# Nanobody design against a CYTH domain-containing protein

The target was a CYTH domain-containing protein from Spirochaetota.

Target sequence: MMEIELKARVRDKAAVAARVAAFARFLRNFDKSDEYWHGPDWRFVRGTKGFRLRKDGEKALVTFKQRRNDGGIEINKETEFEVSDAAGFEALVQRIGCEPFYNKRKTGTAYEYDGCTVELVAIEGLGDFIEIERLIEKDEPAEIALAQGSIRAILSMSGVPEGEIEGRSYSELILAKKNDTAG

Starting nanobody, numbered sequentially like the target: EVQLQASGGGLVQAGGSLRLSCAASGSVTGITIVAWYRQSPGKERELVAKSWNGGTIYADSVKGRFTISNDAAKNTVDLQMNSLKPEDTAVYYCNAGVRFNIGSSWFGLYVWGQGTQVTVSS

Modelled complex:
């Protein structure tokens, strides 16, 4: 399963929300807790050797990705599954040497349009973003290019300029912001 | 801005003991993972000991001789080194995962301490 995804900063939340609501199907409101874990190799560089544990209502989802970036759009080989016992899973992975290093709260609204998920999110400590994602089955350049085109078209329909695309991870943005306030 | 201060190094005869200490400075809400590394001239830095909520591990070369511990009251982490050997001669570095709260969220980063020289004479 391949995930093709971008995120962009939202400067005018009300205007973007109105535009997205006009063309996309409302799915739900959400309040998600994402916790990022290093694998047993605790060398402290975030990358493909970790996983995310997402708590979203009563669901607990484990996701791990092999990432690459193409022009601010992430292209991820992704594996995702539910766990019935989040605390038991945490105990297991800690025992074998994994540790959490970052927790992120996301609140917002999810929509669907043309096989893409569109999320208007508030990231605690960072502000408002739009996230646009399409899942494709195969790692083939033509399919990736079509997904990238769909995602960029949806960004345009949302009224968010391409200059607002943010290629850095949320953890990189938080670290950069902390260094600014510390300095 | 956050720094770790490693201390307690020095010169000791083989068979002796030293206690290294590592203290965090700056604004942190907690320490999650602590490790000690060492580096001899011309070699790569190697893990000596690591302590986290899931357990403690030691390099095979120090197992049974070194003990990692913490003092929550002083926000310090120590490495007790017993039965020292000449091959333990190295610069020792502490490394810690430190935690900052951001509203109801938190962010961790890993910080390295300055090295402290340990020299074990035969």
């Amino acid at each position: 399963m391949m995930e093709i995804e971008l995120k962009a900063r939202v400067r005018d939340k009300a205007a973007v929300a109105a535009r997205v609501a006009a063309f996309a199907r409302f799915l739900r409101n959400f309040d998600k807790s994402d916790e990022y874990w290093h694998g047993p190799d605790w060398r402290f560089v975030r990358g493909t050797k970790g996983f995310r544990l997402r708590k979203d209502g009563e669901k607990a989802l484990v996701t791990f990705k092999q990432r690459r970036n193409d022009g601010g759009i992430e292209i991820n080989k992704e594996t995702e599954f539910e766990v019935s016992d989040a605390a038991g899973f945490e105990a297991l992975v800690q025992r074998i040497g994994c540790e959490p290093f970052y927790n992120k709260r996301k609140t917002g609204t999810a929509y669907e349009y043309d096989g893409c998920t569109v999320e208007l999110v508030a990231i605690e400590g960072l502000g408002d973003f739009i996230e646009i994602e399409r899942l494709i089955e195969k790692d083939e350049p033509a399919e990736i290019a079509l997904a990238q085109g769909s995602i960029r078209a949806i960004l345009s329909m949302s009224g968010v300029p391409e200059g607002e695309i943010e290629g850095r991870s949320y953890s990189e943005l938080i670290l950069a912001k902390k260094n600014d306030t510390a300095g | 801005e956050v720094q770790l201060q490693a201390s307690g190094g020095g010169l000791v005869q083989a068979g002796g003991s030293l206690r290294l200490s590592c203290a965090a400075s700056g604004s942190v809400t907690g320490i999650t993972i602590v490790a000690w590394y060492r580096q001899s001239p011309g070699k790569e830095r190697e893990l000596v000991a690591k302590s986290w909520n899931g357990g403690t591990i030691y390099a095979d070369s120090v197992k049974g001789r070194f003990t990692i511990s913490n003092d929550a009251a002083k926000n310090t982490v120590d490495l007790q080194m017993n039965s020292l050997k000449p091959e333990d001669t190295a610069v020792y570095y502490c490394n810690a995962g430190v935690r900052f709260n951001i509203g109801s969220s938190w962010f961790g980063l890993y910080v390295w301490g300055q090295g402290t020289q340990v020299t074990v004479s035969s």

All structures and binding outcomes here are predictions drawn from modelled interfaces, not measurements.

## Step 1: I33W, F100D, I102K

These changes reduced predicted binding relative to the starting design, the first template. Binder I33 had rested against target W42 and E99, F100 against target K178, and I102 against target I174. The variant had no reliable pose, but added bulk or charge may have disrupted this packing.

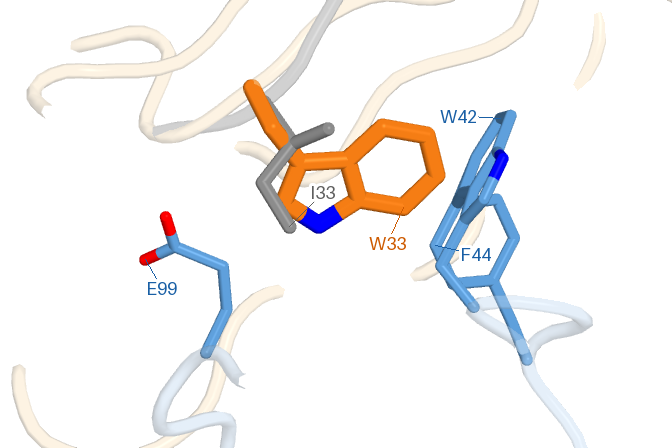
I33W laid onto the template's pose near target W42, F44 and E99, with the old side chain gray, the new one orange and target residues blue. In every panel, a dashed line is a polar contact in that particular model; the text follows the consensus of the predictions, so the two can differ.

## Step 2: I102L, L109F, Y110F

Predicted binding was essentially unchanged, and the template stayed. Binder residue 102 moved from target I174 to G125, and F109 packed against target L175, which leucine had only grazed. Residue 110 kept target H38 while trading F44 for W42 and R43. These conservative changes rearranged the packing without net benefit.

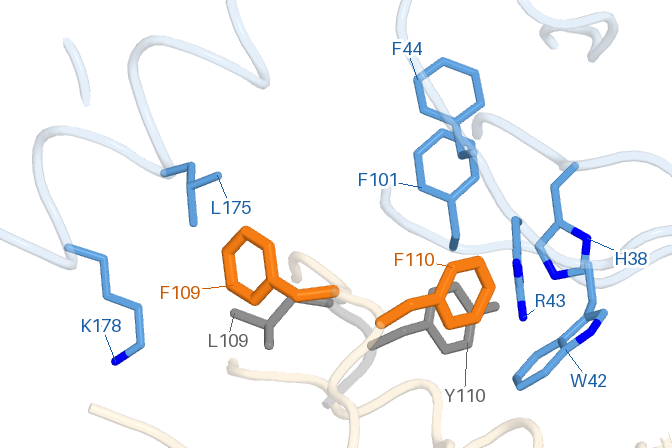
Y110F and L109F with target H38, W42, R43, F44 and L175.

## Step 3: W52Y, N53D, G108S

The modelled interaction got weaker. In the template, W52 hydrogen-bonded to the backbone of target Q94, N53's backbone bonded to target E99, and G108 paired with target F101. No dependable pose emerged; an aspartate beside the acidic E99 was one possible liability.

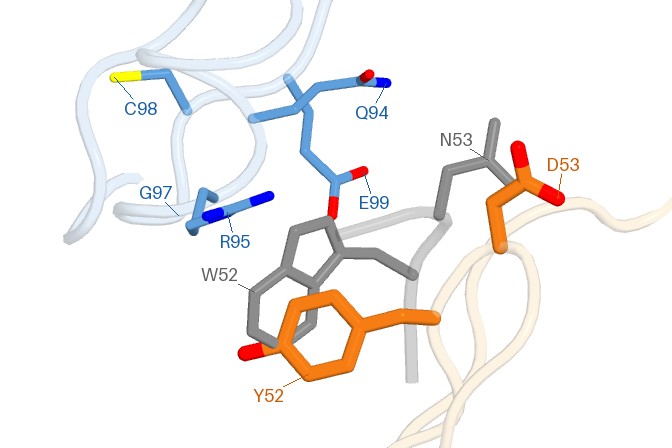
W52Y and N53D near target Q94, G97 and E99.

## Step 4: K50P, N95L, W106N

The predicted effect was negative, and the complex could not be modelled with confidence. Binder K50 had contacted target W42, and N95 target F44. W106 had lain along target P100 to N103, a surface asparagine is too small to cover. Proline may also have distorted the binder's strand.

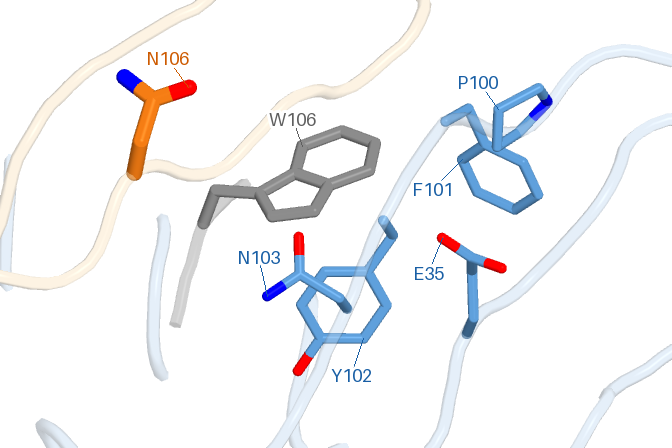
W106N beside target P100, F101, Y102 and N103.

## Step 5: I33T, S104K, Y110F

This variant was level with the template in predicted binding and was not kept. Binder T33 hydrogen-bonded to target E99, K50 formed a salt bridge with it, and F110 packed against it. However, K104 retained only its backbone bond to target E124, and binder W52 lost its bond to target Q94. Gains and losses apparently cancelled.

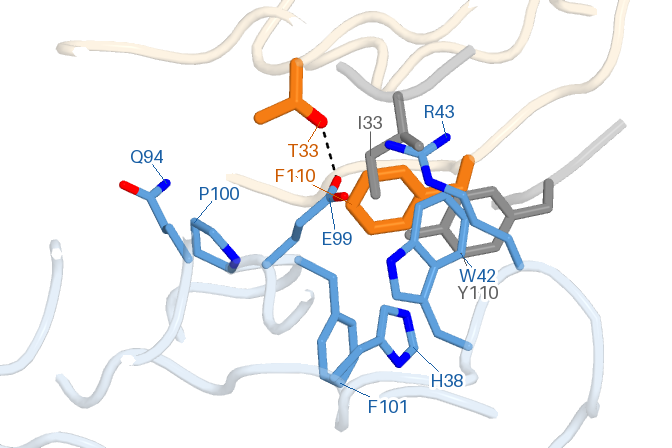
Y110F and I33T with target H38, W42, E99 and F101.

## Step 6: F100N, I102W, S105Q

Predicted binding fell, leaving no trustworthy pose. Binder F100 and I102 had packed against the target helix at K178 and I174, while S105 bonded to target E124 and the backbone of R105. Asparagine offered less packing surface, and the larger tryptophan and glutamine may have crowded the loop.

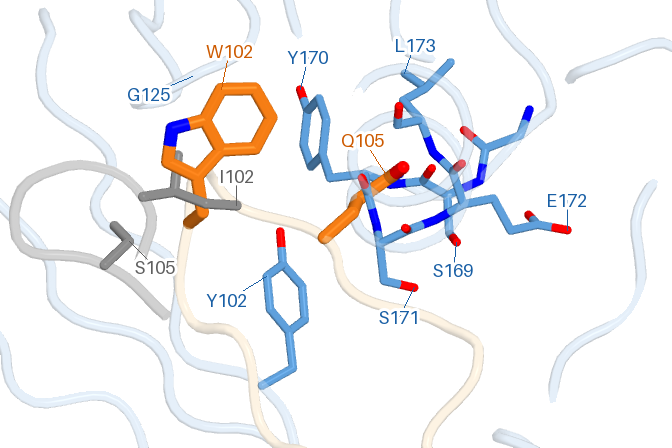
I102W and S105Q laid onto the template's pose near target Y102, G125 and S171.

## Step 7: N53K, S104K, W106H

Together these changes were expected to reduce affinity, and the binder could not be placed reliably. S104K had appeared in step 5 without net harm, which pointed toward the other changes. Binder N53 had bonded to target E99 through its backbone, and histidine probably covered less of target P100 to N103 than W106 had.

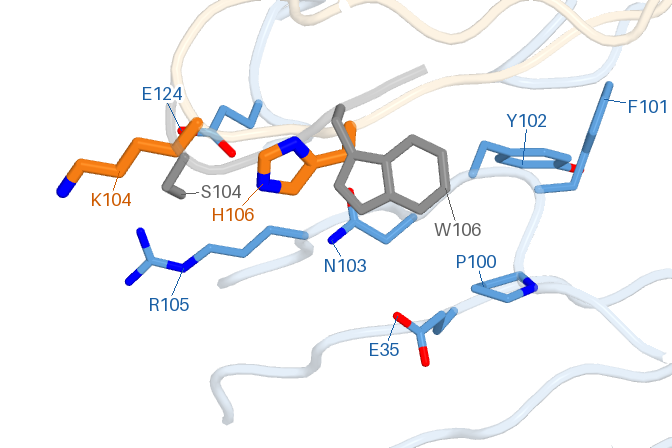
W106H and S104K near target F101, Y102, N103 and E124.

## Step 8: N101D, I102M, G108S

Predicted binding improved, and this variant became the template. Binder M102 still packed against target I174, S108 kept the backbone pairing with target F101, and residue 101 had no stable contact before or after. Binder W106 even lost touch with target Y102, so the contacts did not explain the gain. G108S, also present in step 3, was evidently acceptable in this combination.

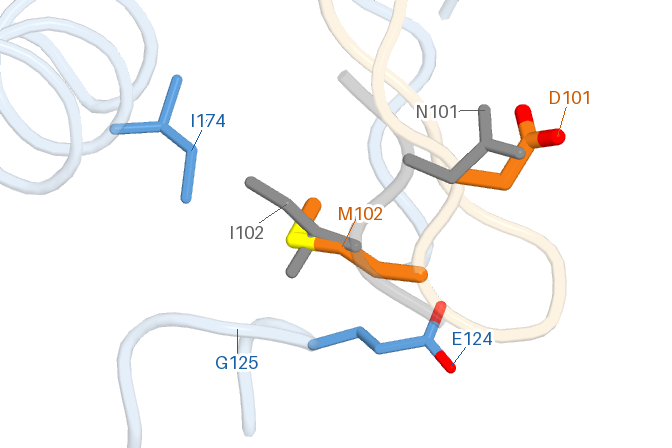
I102M and N101D near target E124, G125 and I174.

## Step 9: T32S, N95F, F107V

The modelled interaction got stronger, and all three changes were carried forward. Binder V107 kept target Y102 and I174 while exchanging K178 for L175. F95 packed against target W42, whereas asparagine had met F44; residue 32 made no lasting contact.

Binder W106 also regained target Y102, L109 reached target L175, and E1 formed a backbone bond with target A182. The compact valine may have let CDR3 settle against the helix, though its contribution was not isolated.

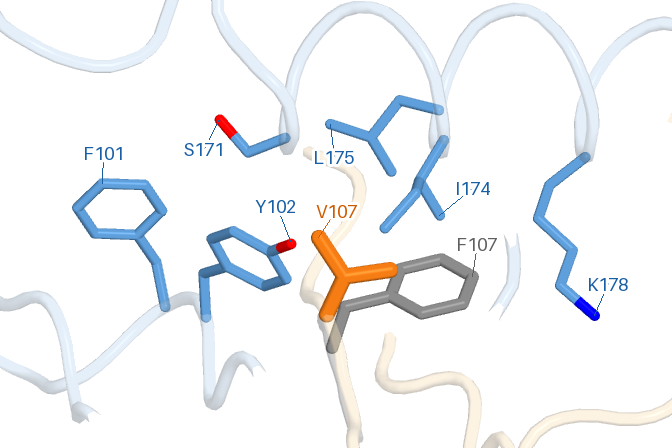
F107V among target Y102, S171, I174, L175 and K178.

## Step 10: F95L, D101N, G103S

This variant scored below the template in predicted binding. Binder L95 only brushed target R43, giving up the aromatic packing on W42, and residue 101 still had no stable partner. S103 gained hydrogen bonds to target E124, but binder S105 lost its bond to target R105, and E1 its bond to target A182. The new bonds apparently did not repay these losses.

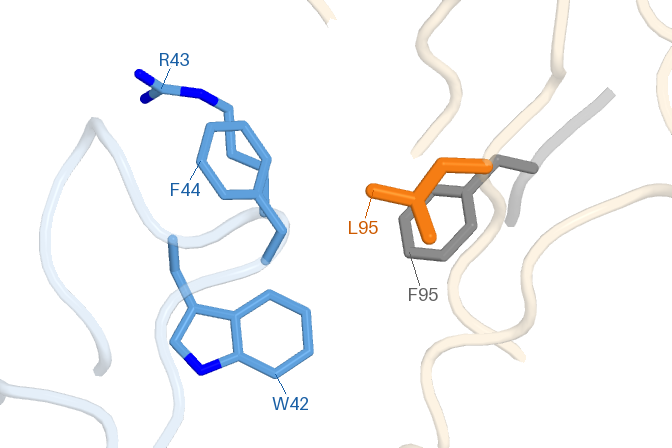
F95L near target W42, R43 and F44.

## Step 11: V34S, G97R, V98L

These changes were expected to enhance affinity, and the variant became the template. Where glycine had made no stable contact, binder R97 formed a salt bridge with target E99 and a hydrogen bond to the backbone of target P100. Residues 34 and 98 remained without steady partners.

The pose also shifted. Binder I33 left target W42 and E99, E1 switched from target A182 to N179, and S25 and S27 bonded to target N179 and K178, respectively. Charge pairing was a plausible source of the gain, but could not be separated from this movement or the other changes.

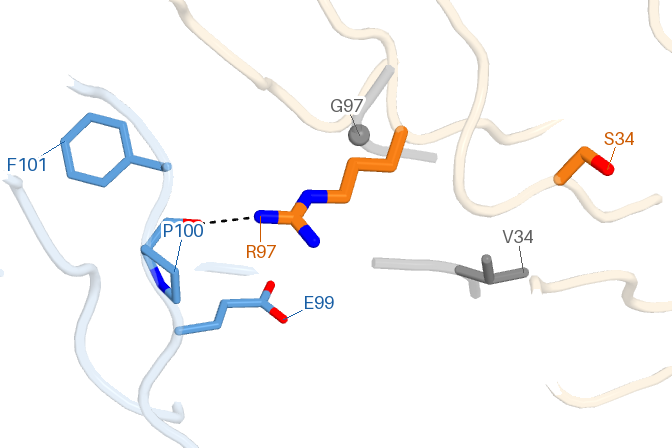
G97R and V34S with target E99, P100 and F101.

## Step 12: F100Y, S105D, V107P

Predicted binding dropped sharply, with no credible pose. Binder F100 had packed against target L175 and K178, S105 had bonded to the backbone of target R105, and V107 had nestled among target Y102, S171, I174 and L175. Proline may have bent this closely fitted loop, while aspartate brought charge beside a backbone contact.

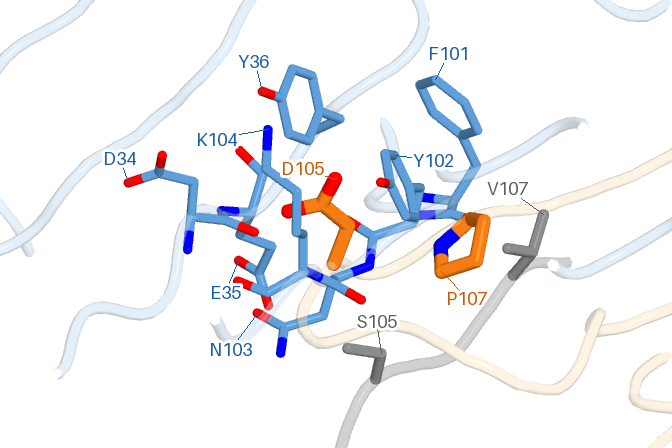
S105D and V107P laid onto the template's pose near target F101, Y102, N103 and K104.

## Step 13: I33T, G55T, F100Y

Predicted affinity stayed about the same, so the template was retained. Binder Y100 packed against target L175 and K178 as phenylalanine had, and V2 gained contact with target L175. Residues 33 and 55 had no stable contacts either way. Tyrosine's acceptance here suggested that step 12 had suffered from its other changes.

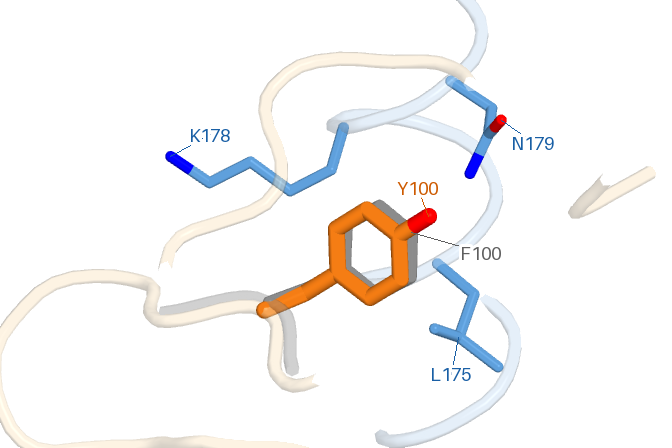
F100Y beside target L175, K178 and N179.

## Step 14: I57T, R97W, S105N

The modelled interaction became much weaker. Binder W97 packed against target E99, P100 and F101 but lost arginine's salt bridge and hydrogen bond. N105 bonded to the backbones of target R105 and E124, while binder S104 traded its bond to target R105 for one to E124. Residue 57 had no steady contact. Packing seemed a poor substitute for the charge pair, although the loop rearrangement may also have mattered.

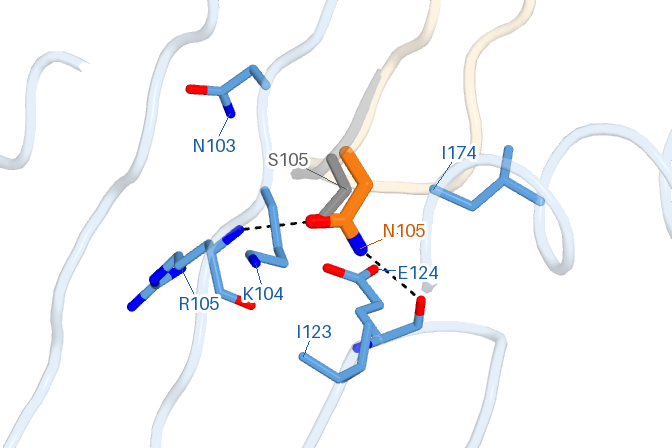
S105N near target N103, R105 and E124.

## Step 15: S104K, V107I, Y110N

The predicted effect was strongly negative, and no reliable pose was found. In this template, S104 bonded to target N103 and R105, so lysine would now have faced a positive charge. Y110 packed against target W42 and bonded to R43 and E99, a span asparagine could hardly match. Isoleucine may have fitted differently from valine against target Y102 and I174.

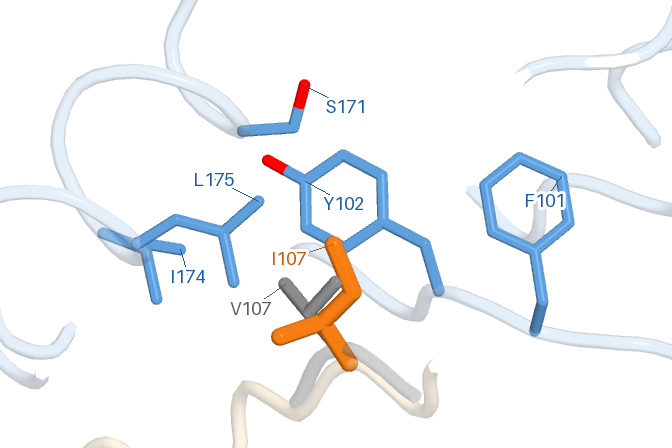
V107I among target Y102, S171, I174 and L175.

## Step 16: W106I, V107I, Y110F

The variant scored far below the template in predicted binding and lacked a dependable pose. W106I removed the broad ring lying along target P100 to N103, and V107I again altered the side chain facing target I174. Y110F had accompanied neutral outcomes earlier, but now removed a hydroxyl from a residue bonded to target R43 and E99.

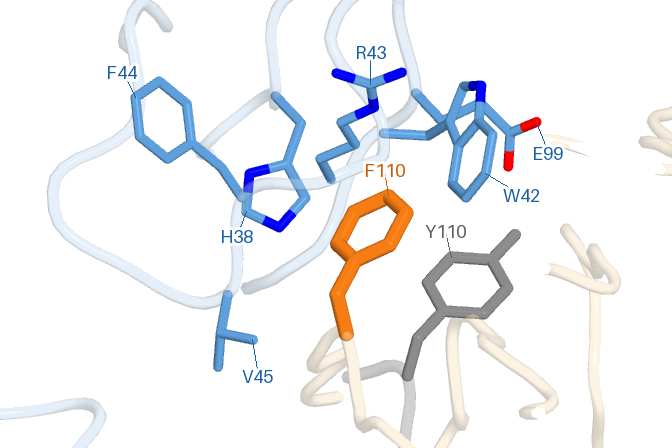
Y110F near target W42, R43 and E99.

## Step 17: M102D, V107A, Y110E

Predicted binding was greatly reduced, with no convincing pose. Binder M102 had stretched across target G125, L126, I174, K177 and K178, a surface that short, charged aspartate would cover poorly. Alanine probably left a gap at target Y102 and I174, and E110 would have brought a like charge toward target E99.

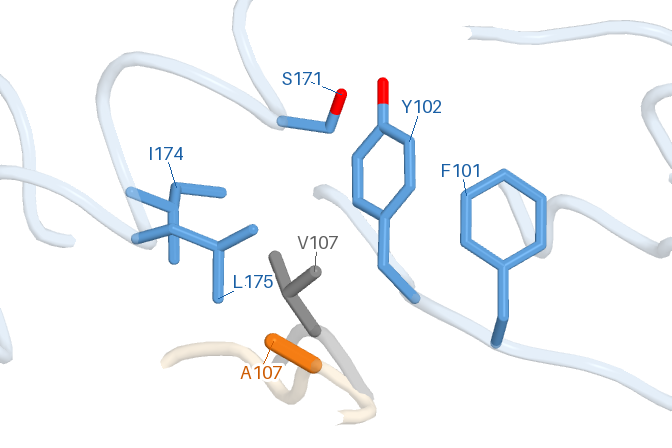
V107A among target Y102, S171, I174 and L175.

## Step 18: G26Y, S27E, S104W

A large loss of affinity was predicted, and the pose was uncertain. Binder G26 had skimmed target K178 and N179, S27 had paired with the backbone of K178, and S104 had sat against target R105. Large rings may have obstructed these close approaches.

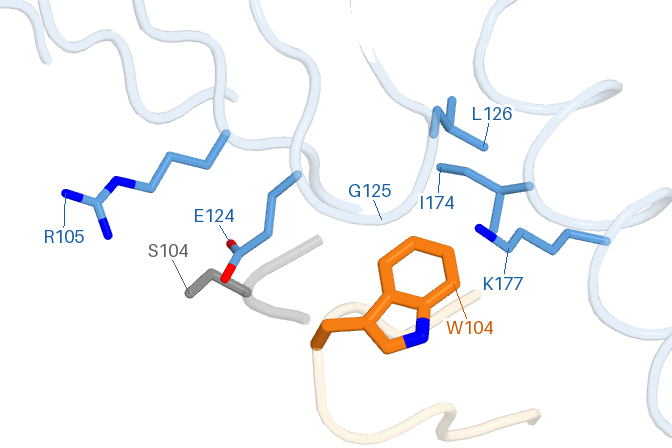
S104W near target R105, E124 and I174.

## The final design

The step 11 template was the best overall, carrying T32S, V34S, N95F, G97R, V98L, N101D, I102M, F107V and G108S. Its predicted binding was far better than the starting design's, although confidence in the modelled interface was only moderate.

Final sequence: EVQLQASGGGLVQAGGSLRLSCAASGSVTGISISAWYRQSPGKERELVAKSWNGGTIYADSVKGRFTISNDAAKNTVDLQMNSLKPEDTAVYYCFARLRFDMGSSWVSLYVWGQGTQVTVSS

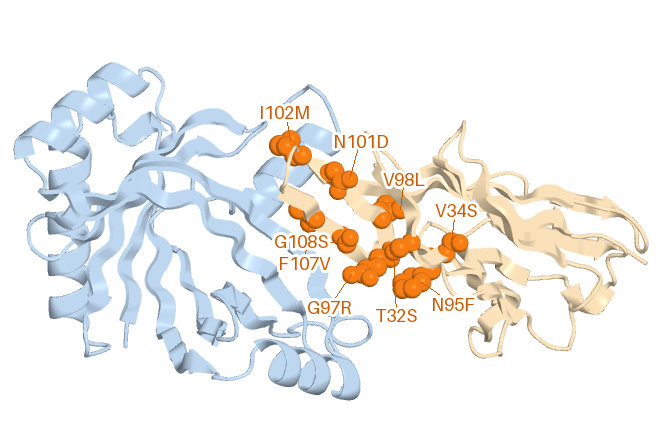
The final complex, with the target pale blue, the binder pale orange and the changed side chains as orange spheres.

## What the predictions favored for this target

CDR3 carried most of the interface. Along the target strand from E99 to R105, the predictions favored binder R97 to pair with E99, W106 for broad packing, and backbone hydrogen bonds from W106 and S108. Small serines at binder 104 and 105 suited target R105, while binder Y110 offered both a ring and a hydroxyl to the patch formed by target W42, R43 and E99.

The target helix from S171 to N179 was best matched by nonpolar side chains: phenylalanine or tyrosine at binder 100, flexible methionine at 102 and compact valine at 107. Binder E1, S25 and S27 added hydrogen bonds at its end.

Because changes always came in groups, the cautions remained inferences. The predictions argued against charge at binder 102, small polar residues at 100, replacing R97 or W106, enlarging S105, and losing the ring at 110. In the final pose, they also disfavored bulk at 104 and proline, alanine or isoleucine at 107.